Substitutions in a minibinder against a Caudoviricetes crossover junction endodeoxyribonuclease

The target is a crossover junction endodeoxyribonuclease from unclassified Caudoviricetes.

Target sequence: MTIEFTVPYPVRKSAWTKRYGFNAYWAGKKPCVRAADARDLEALVRLCLRQQGIPVRLFEKPVTISFWHNTRMDIDNHAAIEKMTVDAIKGWLLRNDDRRHYREKHSFFHDENYMRVVISDEA

Starting minibinder sequence: NENRFENSSIEELRRTIRAAQRLIEELKERIKKVGGDKKERRKLVRYLRRVIKDLKILIAVYRRKIQ

Predicted complex (target, then binder):
Amino acid sequence: MTIEFTVPYPVRKSAWTKRYGFNAYWAGKKPCVRAADARDLEALVRLCLRQQGIPVRLFEKPVTISFWHNTRMDIDNHAAIEKMTVDAIKGWLLRNDDRRHYREKHSFFHDENYMRVVISDEA
Amino acid sequence: NENRFENSSIEELRRTIRAAQRLIEELKERIKKVGGDKKERRKLVRYLRRVIKDLKILIAVYRRKIQ
Repeated sequence: MTIEFTVPYPVRKSAWTKRYGFNAYWAGKKPCVRAADARDLEALVRLCLRQQGIPVRLFEKPVTISFWHNTRMDIDNHAAIEKMTVDAIKGWLLRNDDRRHYREKHSFFHDENYMRVVISDEA
Repeated sequence: NENRFENSSIEELRRTIRAAQRLIEELKERIKKVGGDKKERRKLVRYLRRVIKDLKILIAVYRRKIQ
């Protein structure tokens, strides 16, 4: 089974990277601000799942999750965005994010004006 | 329809309303910038309408829960 959804960037992509980028996540944000930003991104992801008609359906086999980004950040600086996205799909597409359920993560660049997320249990 | 949001907590509803409002403003901005590409504009307008529909439902559910 393979599920795909997208999350649109704001018109000003700097808002995305300033709020959710790895350096912003670790760069001395107060814990309450960091938690609020995480919940805001999670709410956007779940709204996108609804808008795109993604049914609640938990994968039974271990998954690979692949992400496509179009920001100016180095690829490894998307780790916080990816973590928050996975947190948002727990209980919707993913039973849990431990190594028994979530085996692989891949990160790519693309040129589209959104983040693409693909979840698959196909080798 | 509206049942998709009825089980959400008040706090989750508030966050989802905020996310929908932000997305609406971003879509309006994109529509302004699309220029003469009628096909892309129509696609964006359809998306905007879907998000507005969900925002109205979210607000109705939220108002019921806080009263």

All structures described here are computed, and the changes in binding are estimates drawn from them that no experiment has checked.

The first candidate combines A19Y, E26A, K33A and D54N, and it scores far below the starting design, which remains the reference, meaning the best design so far. In the reference, binder Ala19 lies against target Ala43, Glu26 hydrogen bonds to the backbone of target Val11, Lys33 grazes that valine, and Asp54 hydrogen bonds to target Gln51. The candidate cannot be placed reliably on the target. Crowding by the tyrosine and removal of the Glu26 carboxylate are both plausible causes.

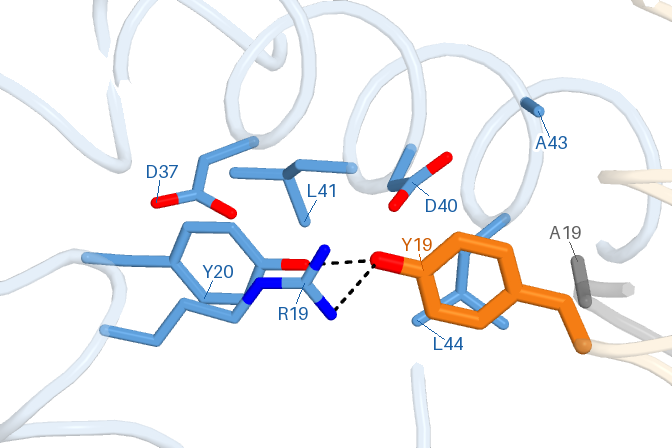
A19Y is shown with the old side chain in gray, the new one in orange, and target residues including Asp40, Ala43 and Leu44 in blue. In every panel, a dashed line is a polar contact in that particular model; some don't hold up in repeat predictions, and the text doesn't count them.

With R15D alone, computed binding goes up sharply. Arg15, in the binder's first helix, rests against target Arg39, bringing two positive charges together. Aspartate keeps the contact and turns it into a salt bridge. Exchanging repulsion for attraction appears to outweigh the new proximity to the negative charge of target Asp40. This candidate becomes the reference.

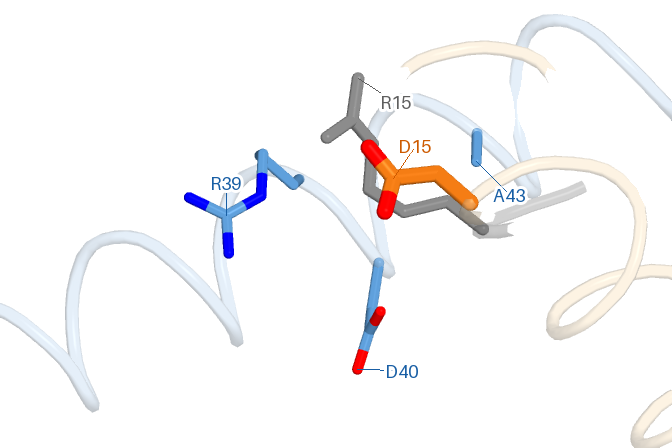
R15D is shown with target Arg39, Asp40 and Ala43.

The substitution D54E, in the second helix, is expected to hurt and is not kept. In the reference, binder Asp54 forms a salt bridge with target Arg50 and a hydrogen bond with target Gln51. The longer glutamate preserves both and adds packing against the same residues, while binder Glu11 gains a salt bridge to target Arg39. These contacts do not explain the decline.

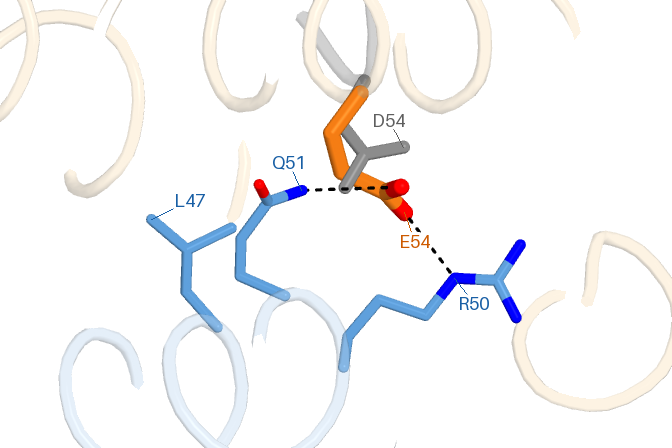
D54E is shown beside target Leu47, Arg50 and Gln51.

A candidate carrying N1S, R4E, D15E and R18K is strongly disfavored by the calculation. In the binder's opening loop, Ser1 loses a faint contact with target Arg50, while Glu4 pairs with that arginine and stays against target Trp92 but leaves target Val56. Binder Lys18 lacks the salt bridge that Arg18 makes to target Asp40. Glu15 loses its hold on target Arg39 yet remains near target Asp40, so it may pay for its charge without benefiting from it, although its effect is not isolated.

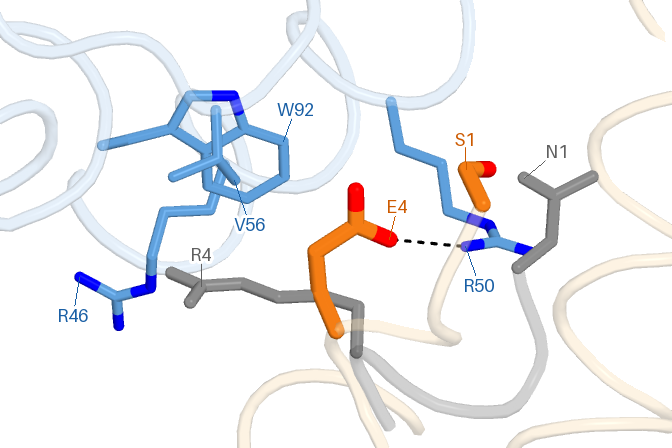
R4E and N1S are shown with target Arg46, Arg50, Val56 and Trp92.

The D54Y candidate is predicted to bind much more weakly than the reference. The tyrosine lies against target Arg50 and Gln51 but makes neither the salt bridge nor the hydrogen bond of the aspartate. Elsewhere, binder Arg18 loses its pairing with target Asp40. Aromatic packing seems a poor replacement for polar interactions at this site, and Asp54 stays.

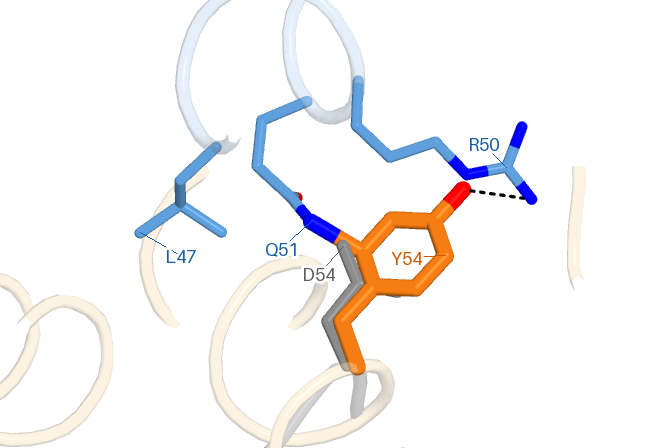
D54Y is shown beside target Leu47, Arg50 and Gln51.

On its own, R18K leaves computed binding about the same, and the reference stands. Binder Arg18, in the first helix, forms a salt bridge with target Asp40, which lysine only brushes. That bridge therefore seems to contribute little, and the drop in the earlier candidate containing R18K probably involves its other substitutions.

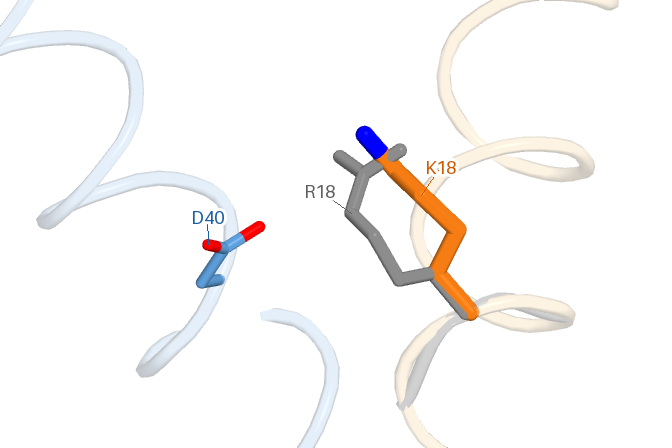
R18K is shown with target Asp40.

Together, N7D, S8F, R30K and V34A score above the reference. Two binder loop positions that lacked a stable partner now have one: Asp7 forms a salt bridge with target Arg50, and Phe8 settles against target Trp92. In the first helix, Lys30 keeps the arginine's contact with target Val11 and its hydrogen bond to the backbone of target Tyr9, but loses the one to Pro10. Position 34 makes no lasting contact either way. The loop's new charge pair and aromatic packing are the likeliest sources of the gain, though neither is tested alone. All four substitutions enter the reference.

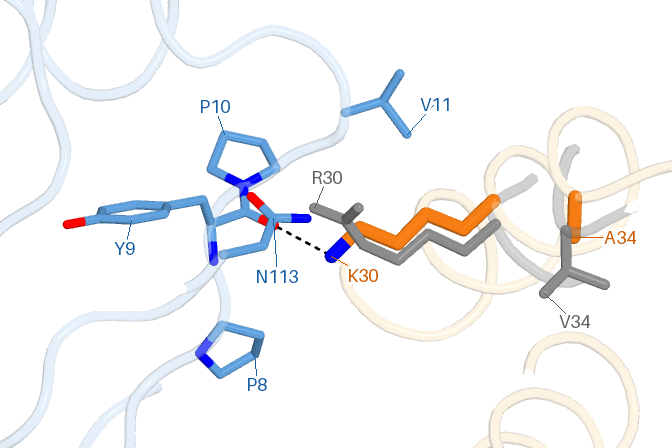
R30K and V34A are shown with target Pro8, Tyr9, Pro10, Val11 and Asn113.

When D15N and D54N are made together, computed binding goes down steeply. In the reference, binder Asp15 lies against target Arg39, though now without a salt bridge, and Asp54 hydrogen bonds to target Gln51. Both asparagines make only marginal contact. Because asparagine is close to aspartate in size, the result suggests that negative charge matters at one or both positions. The aspartates are retained.

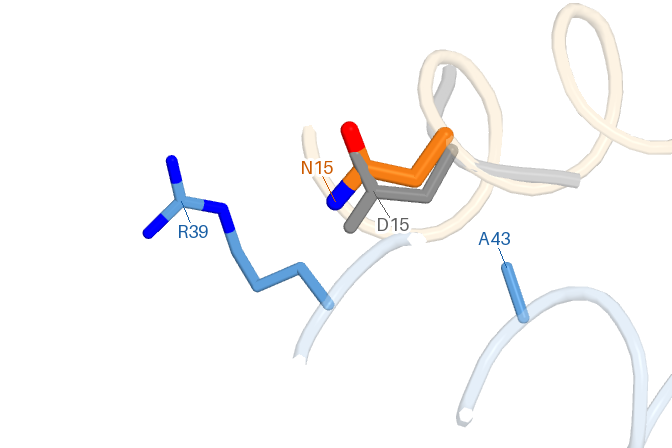
D15N is shown with target Arg39 and Ala43.

The combination of F5Y, A19T, E29R and V51Q scores far below the reference. There, binder Phe5, Ala19 and Glu29 lie against target Arg50, Ala43 and Val11, respectively, and binder Val51 grazes target Gln51. The model finds no dependable arrangement for the candidate, so its contacts are unknown. A branched threonine might fit poorly in the alanine's place, but any of the four substitutions could be responsible.

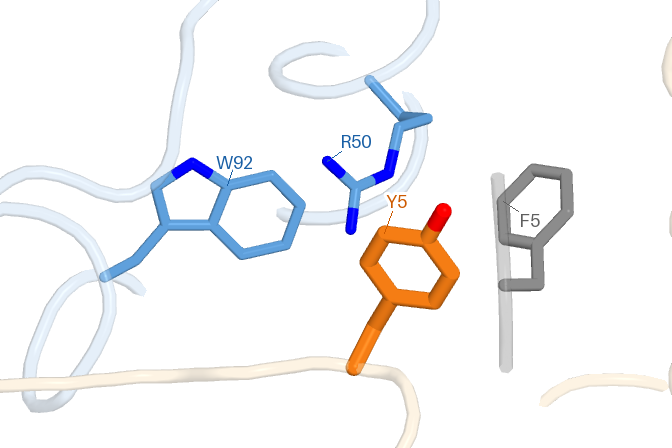
F5Y is shown with target Arg50 and Trp92, with the candidate laid onto the earlier design's pose.

Applied to the current reference, R18K again scores about level and is not adopted. This time the lysine has no persistent contact with the target at all. The salt bridge from binder Arg18 to target Asp40 thus appears dispensable in two backgrounds, a reminder that a visible charge pair need not add much to predicted binding.

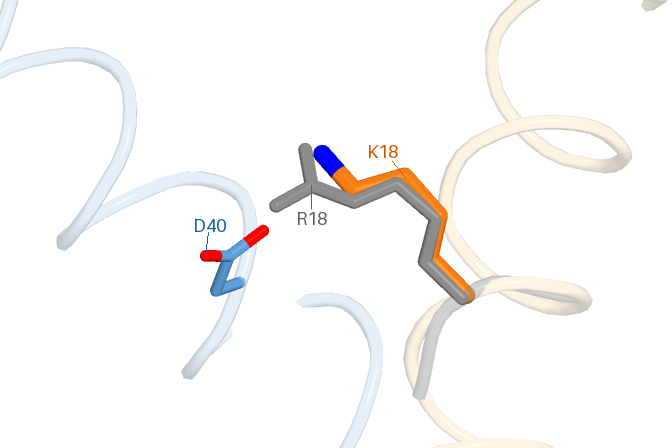
R18K is drawn alongside target Asp40.

A candidate with R4K, E12M, D15N and A19D is heavily disfavored by the calculation. In the reference, binder Arg4 packs and hydrogen bonds with target Arg50, Glu12 skims target Arg46, Asp15 meets target Arg39, and Ala19 sits on target Ala43. No trustworthy complex emerges after the substitutions. Placing a charge at the small nonpolar contact of position 19 could be costly, as could removing one at position 15, but the effects cannot be separated.

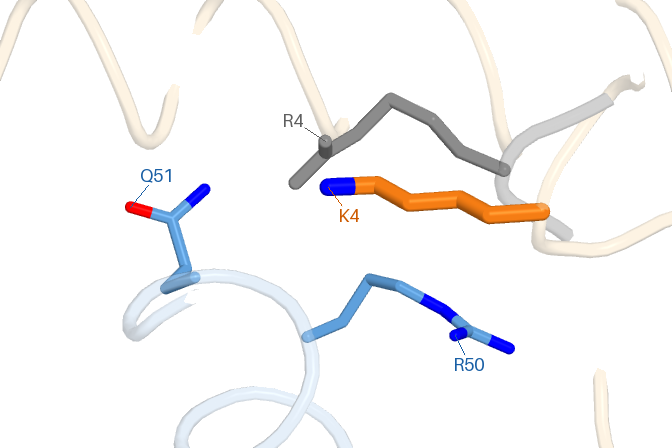
R4K is shown with target Arg50 and Gln51, with the candidate superimposed on the earlier design's pose.

The pair E12Q and E26L is expected to hurt greatly. Binder position 12 only brushes target Arg46 before and after. Leu26 spreads across target Pro8, Pro10 and Val11, but its side chain cannot accept the hydrogen bond that Glu26 receives from the Val11 backbone. Binder Asp7 also loses its salt bridge to target Arg50, although Glu11 and Asp15 gain bridges to target Arg39. One reading is that added nonpolar contact does not repay the lost backbone bond.

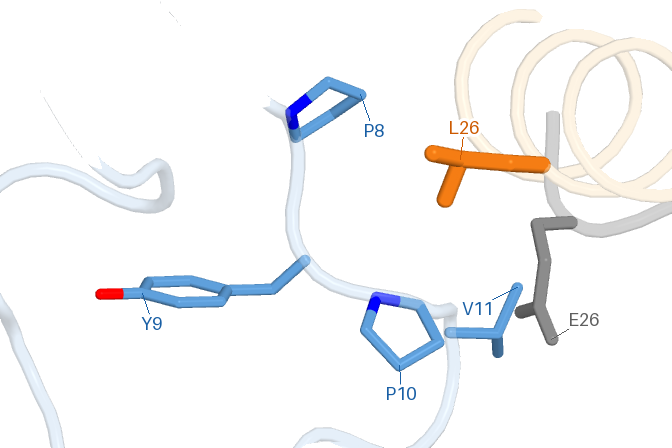
E26L is shown with target Pro8, Tyr9, Pro10 and Val11.

With K28R, predicted binding is essentially unchanged. Neither side chain at this position in the binder's first helix makes lasting contact with the target, and the charge is conserved, which fits the neutral outcome. The reference keeps Lys28.

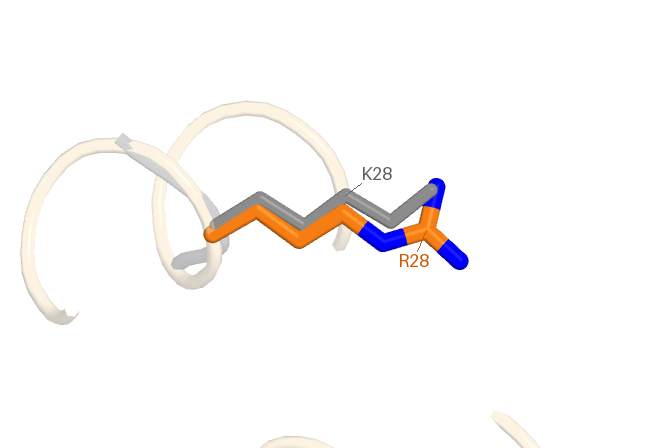
K28R is shown with no target residue close enough to be drawn.

The candidate bearing R4Q, E11F, T16I and L23F is predicted to bind more weakly. Binder Gln4 hydrogen bonds to target Arg50 and touches target Trp92, replacing the arginine's backbone-mediated bonds, and binder Asp7 loses its salt bridge. In the first helix, Phe11 finds no stable partner, Ile16 contacts target Ala43 where threonine contacted Leu47, and Phe23 presses on target Pro8, Leu44 and Leu47, which leucine scarcely reached. Disruption of the loop may outweigh this added packing, and none of the four is kept.

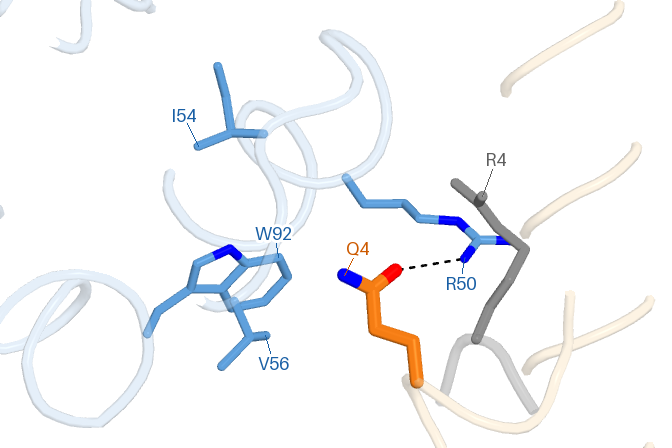
R4Q is shown with target Arg50, Ile54, Val56 and Trp92, with the old binder laid onto the new pose.

The single substitution E26N scores below the reference. The shorter, neutral asparagine still lies against target Pro10 but loses the hydrogen bond to the backbone of target Val11. Farther away, binder Arg4 lets go of target Arg50 while binder Asp54 gains a salt bridge to it. The outcome supports a preference for glutamate at position 26, probably because its length and charge suit that backbone site.

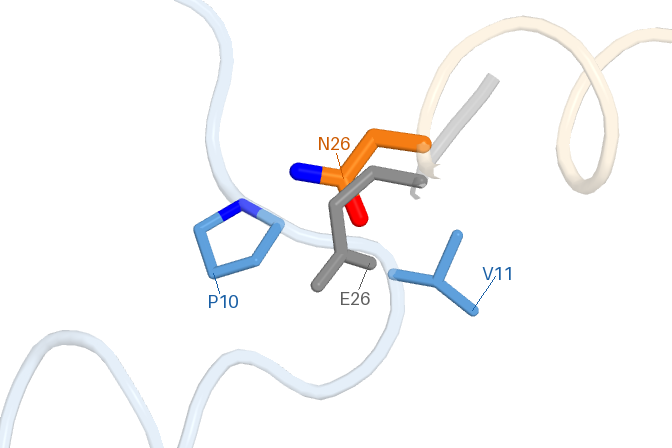
E26N is shown with target Pro10 and Val11.

With E26P and E29M, computed binding goes down by a large margin. Both new side chains touch target Val11, but binder position 26 loses its hydrogen bond to that residue's backbone and its contact with target Pro10. Binder Asp15 and Lys33 also separate from target Arg39 and Val11, respectively. Proline may compound the missing bond by distorting the first helix. Both glutamates stay in the reference.

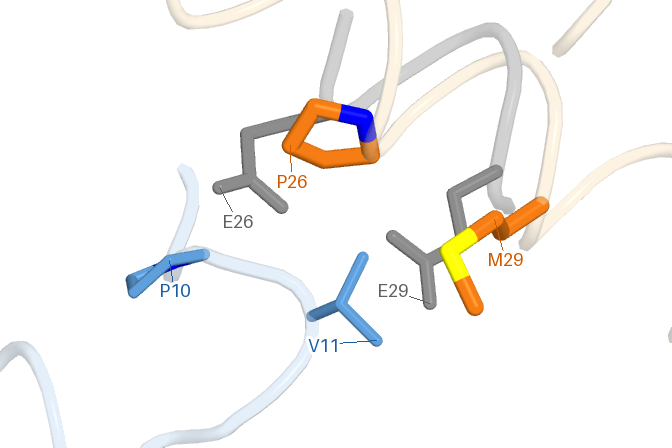
E26P and E29M are shown with target Pro10 and Val11.

The loop substitution F8R is strongly disfavored by the calculation. Binder Phe8 rests on target Trp92 in the reference, whereas the arginine candidate has no reliable placement. Earlier designs dock with serine here, so loss of the ring is unlikely to be the whole explanation. The added positive charge may be repelled by the nearby target Arg46 and Arg50.

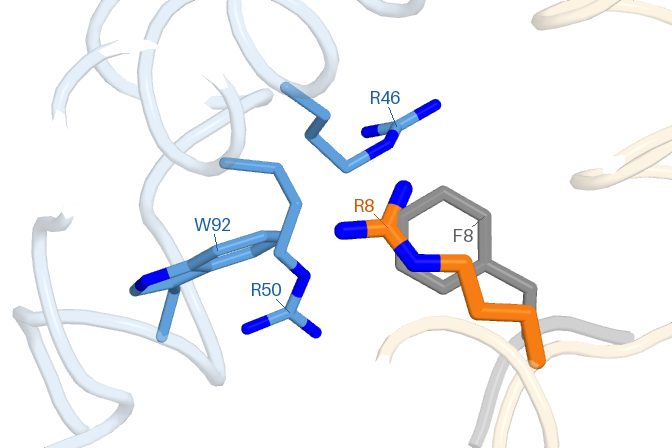
F8R is shown with target Arg46, Arg50 and Trp92, with the candidate laid onto the earlier design's pose.

A candidate combining R22Y and V51T is predicted to bind more tightly and becomes the reference. Binder Arg22 forms a salt bridge with target Asp40 but also sits near the positive target Arg19. Tyrosine gives up both interactions and only lightly touches target Pro10 and Leu44. In the second helix, Thr51 keeps the branched shape of valine and adds a hydroxyl, turning a faint contact with target Gln51 into a hydrogen bond. Either that bond or relief of repulsion at position 22 could explain the gain, although binder Arg18 now approaches target Arg19 and binder Arg4 loses part of its hold on target Arg50.

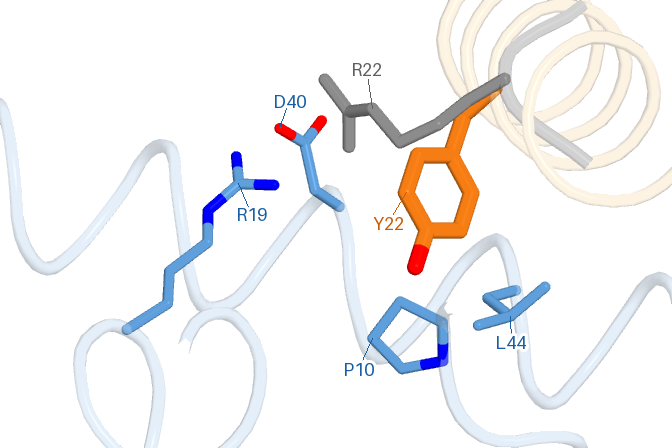
R22Y is shown with target Pro10, Arg19, Asp40 and Leu44.

This candidate is the best design overall. It carries N7D, S8F, R15D, R22Y, R30K, V34A and V51T, scores far above the starting design, and has a confidently predicted interface.

Final sequence: NENRFEDFSIEELRDTIRAAQYLIEELKEKIKKAGGDKKERRKLVRYLRRTIKDLKILIAVYRRKIQ

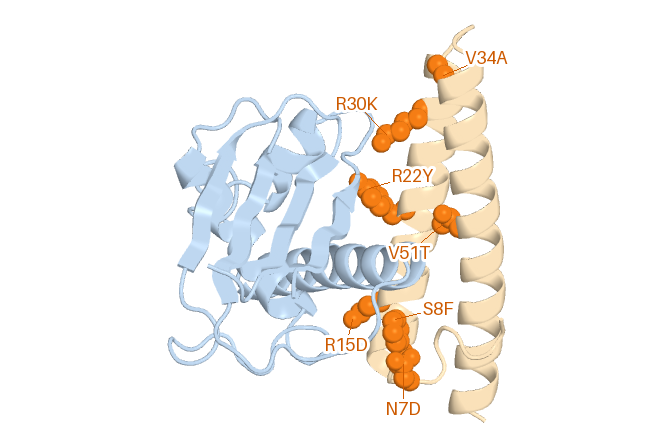
The whole final complex is shown with the target in pale blue, the binder in pale orange, and the side chains that differ from the start as orange spheres.

The predictions favor a binder with acidic side chains of particular lengths at three positions. Aspartate at 15, facing target Arg39, gives the only gain traced to a single substitution. Glutamate at 26 reaches the backbone of target Val11, and aspartate at 54 hydrogen bonds to target Gln51 and is preferred over glutamate or tyrosine. In the loop, the favored arrangement places an aromatic Phe8 on target Trp92 and gathers binder Arg4, Phe5 and Asp7 around target Arg50. With less direct support, the predictions also favor a small Ala19 against target Ala43 and Leu44, an uncharged Tyr22, a hydrogen bond donor at 30 for the backbone of target Tyr9, and a small polar Thr51 beside target Gln51.

Binder positions 18 and 28 accept either lysine or arginine. The calculations argue against arginine at 8 or 15, against neutralizing Asp15 and Asp54 together, and against trading the hydrogen bonds at 26 or 54 for nonpolar packing. Every candidate that enlarges Ala19 also lacks a reliable placement, though always alongside other substitutions, so keeping that position small is the cautious choice.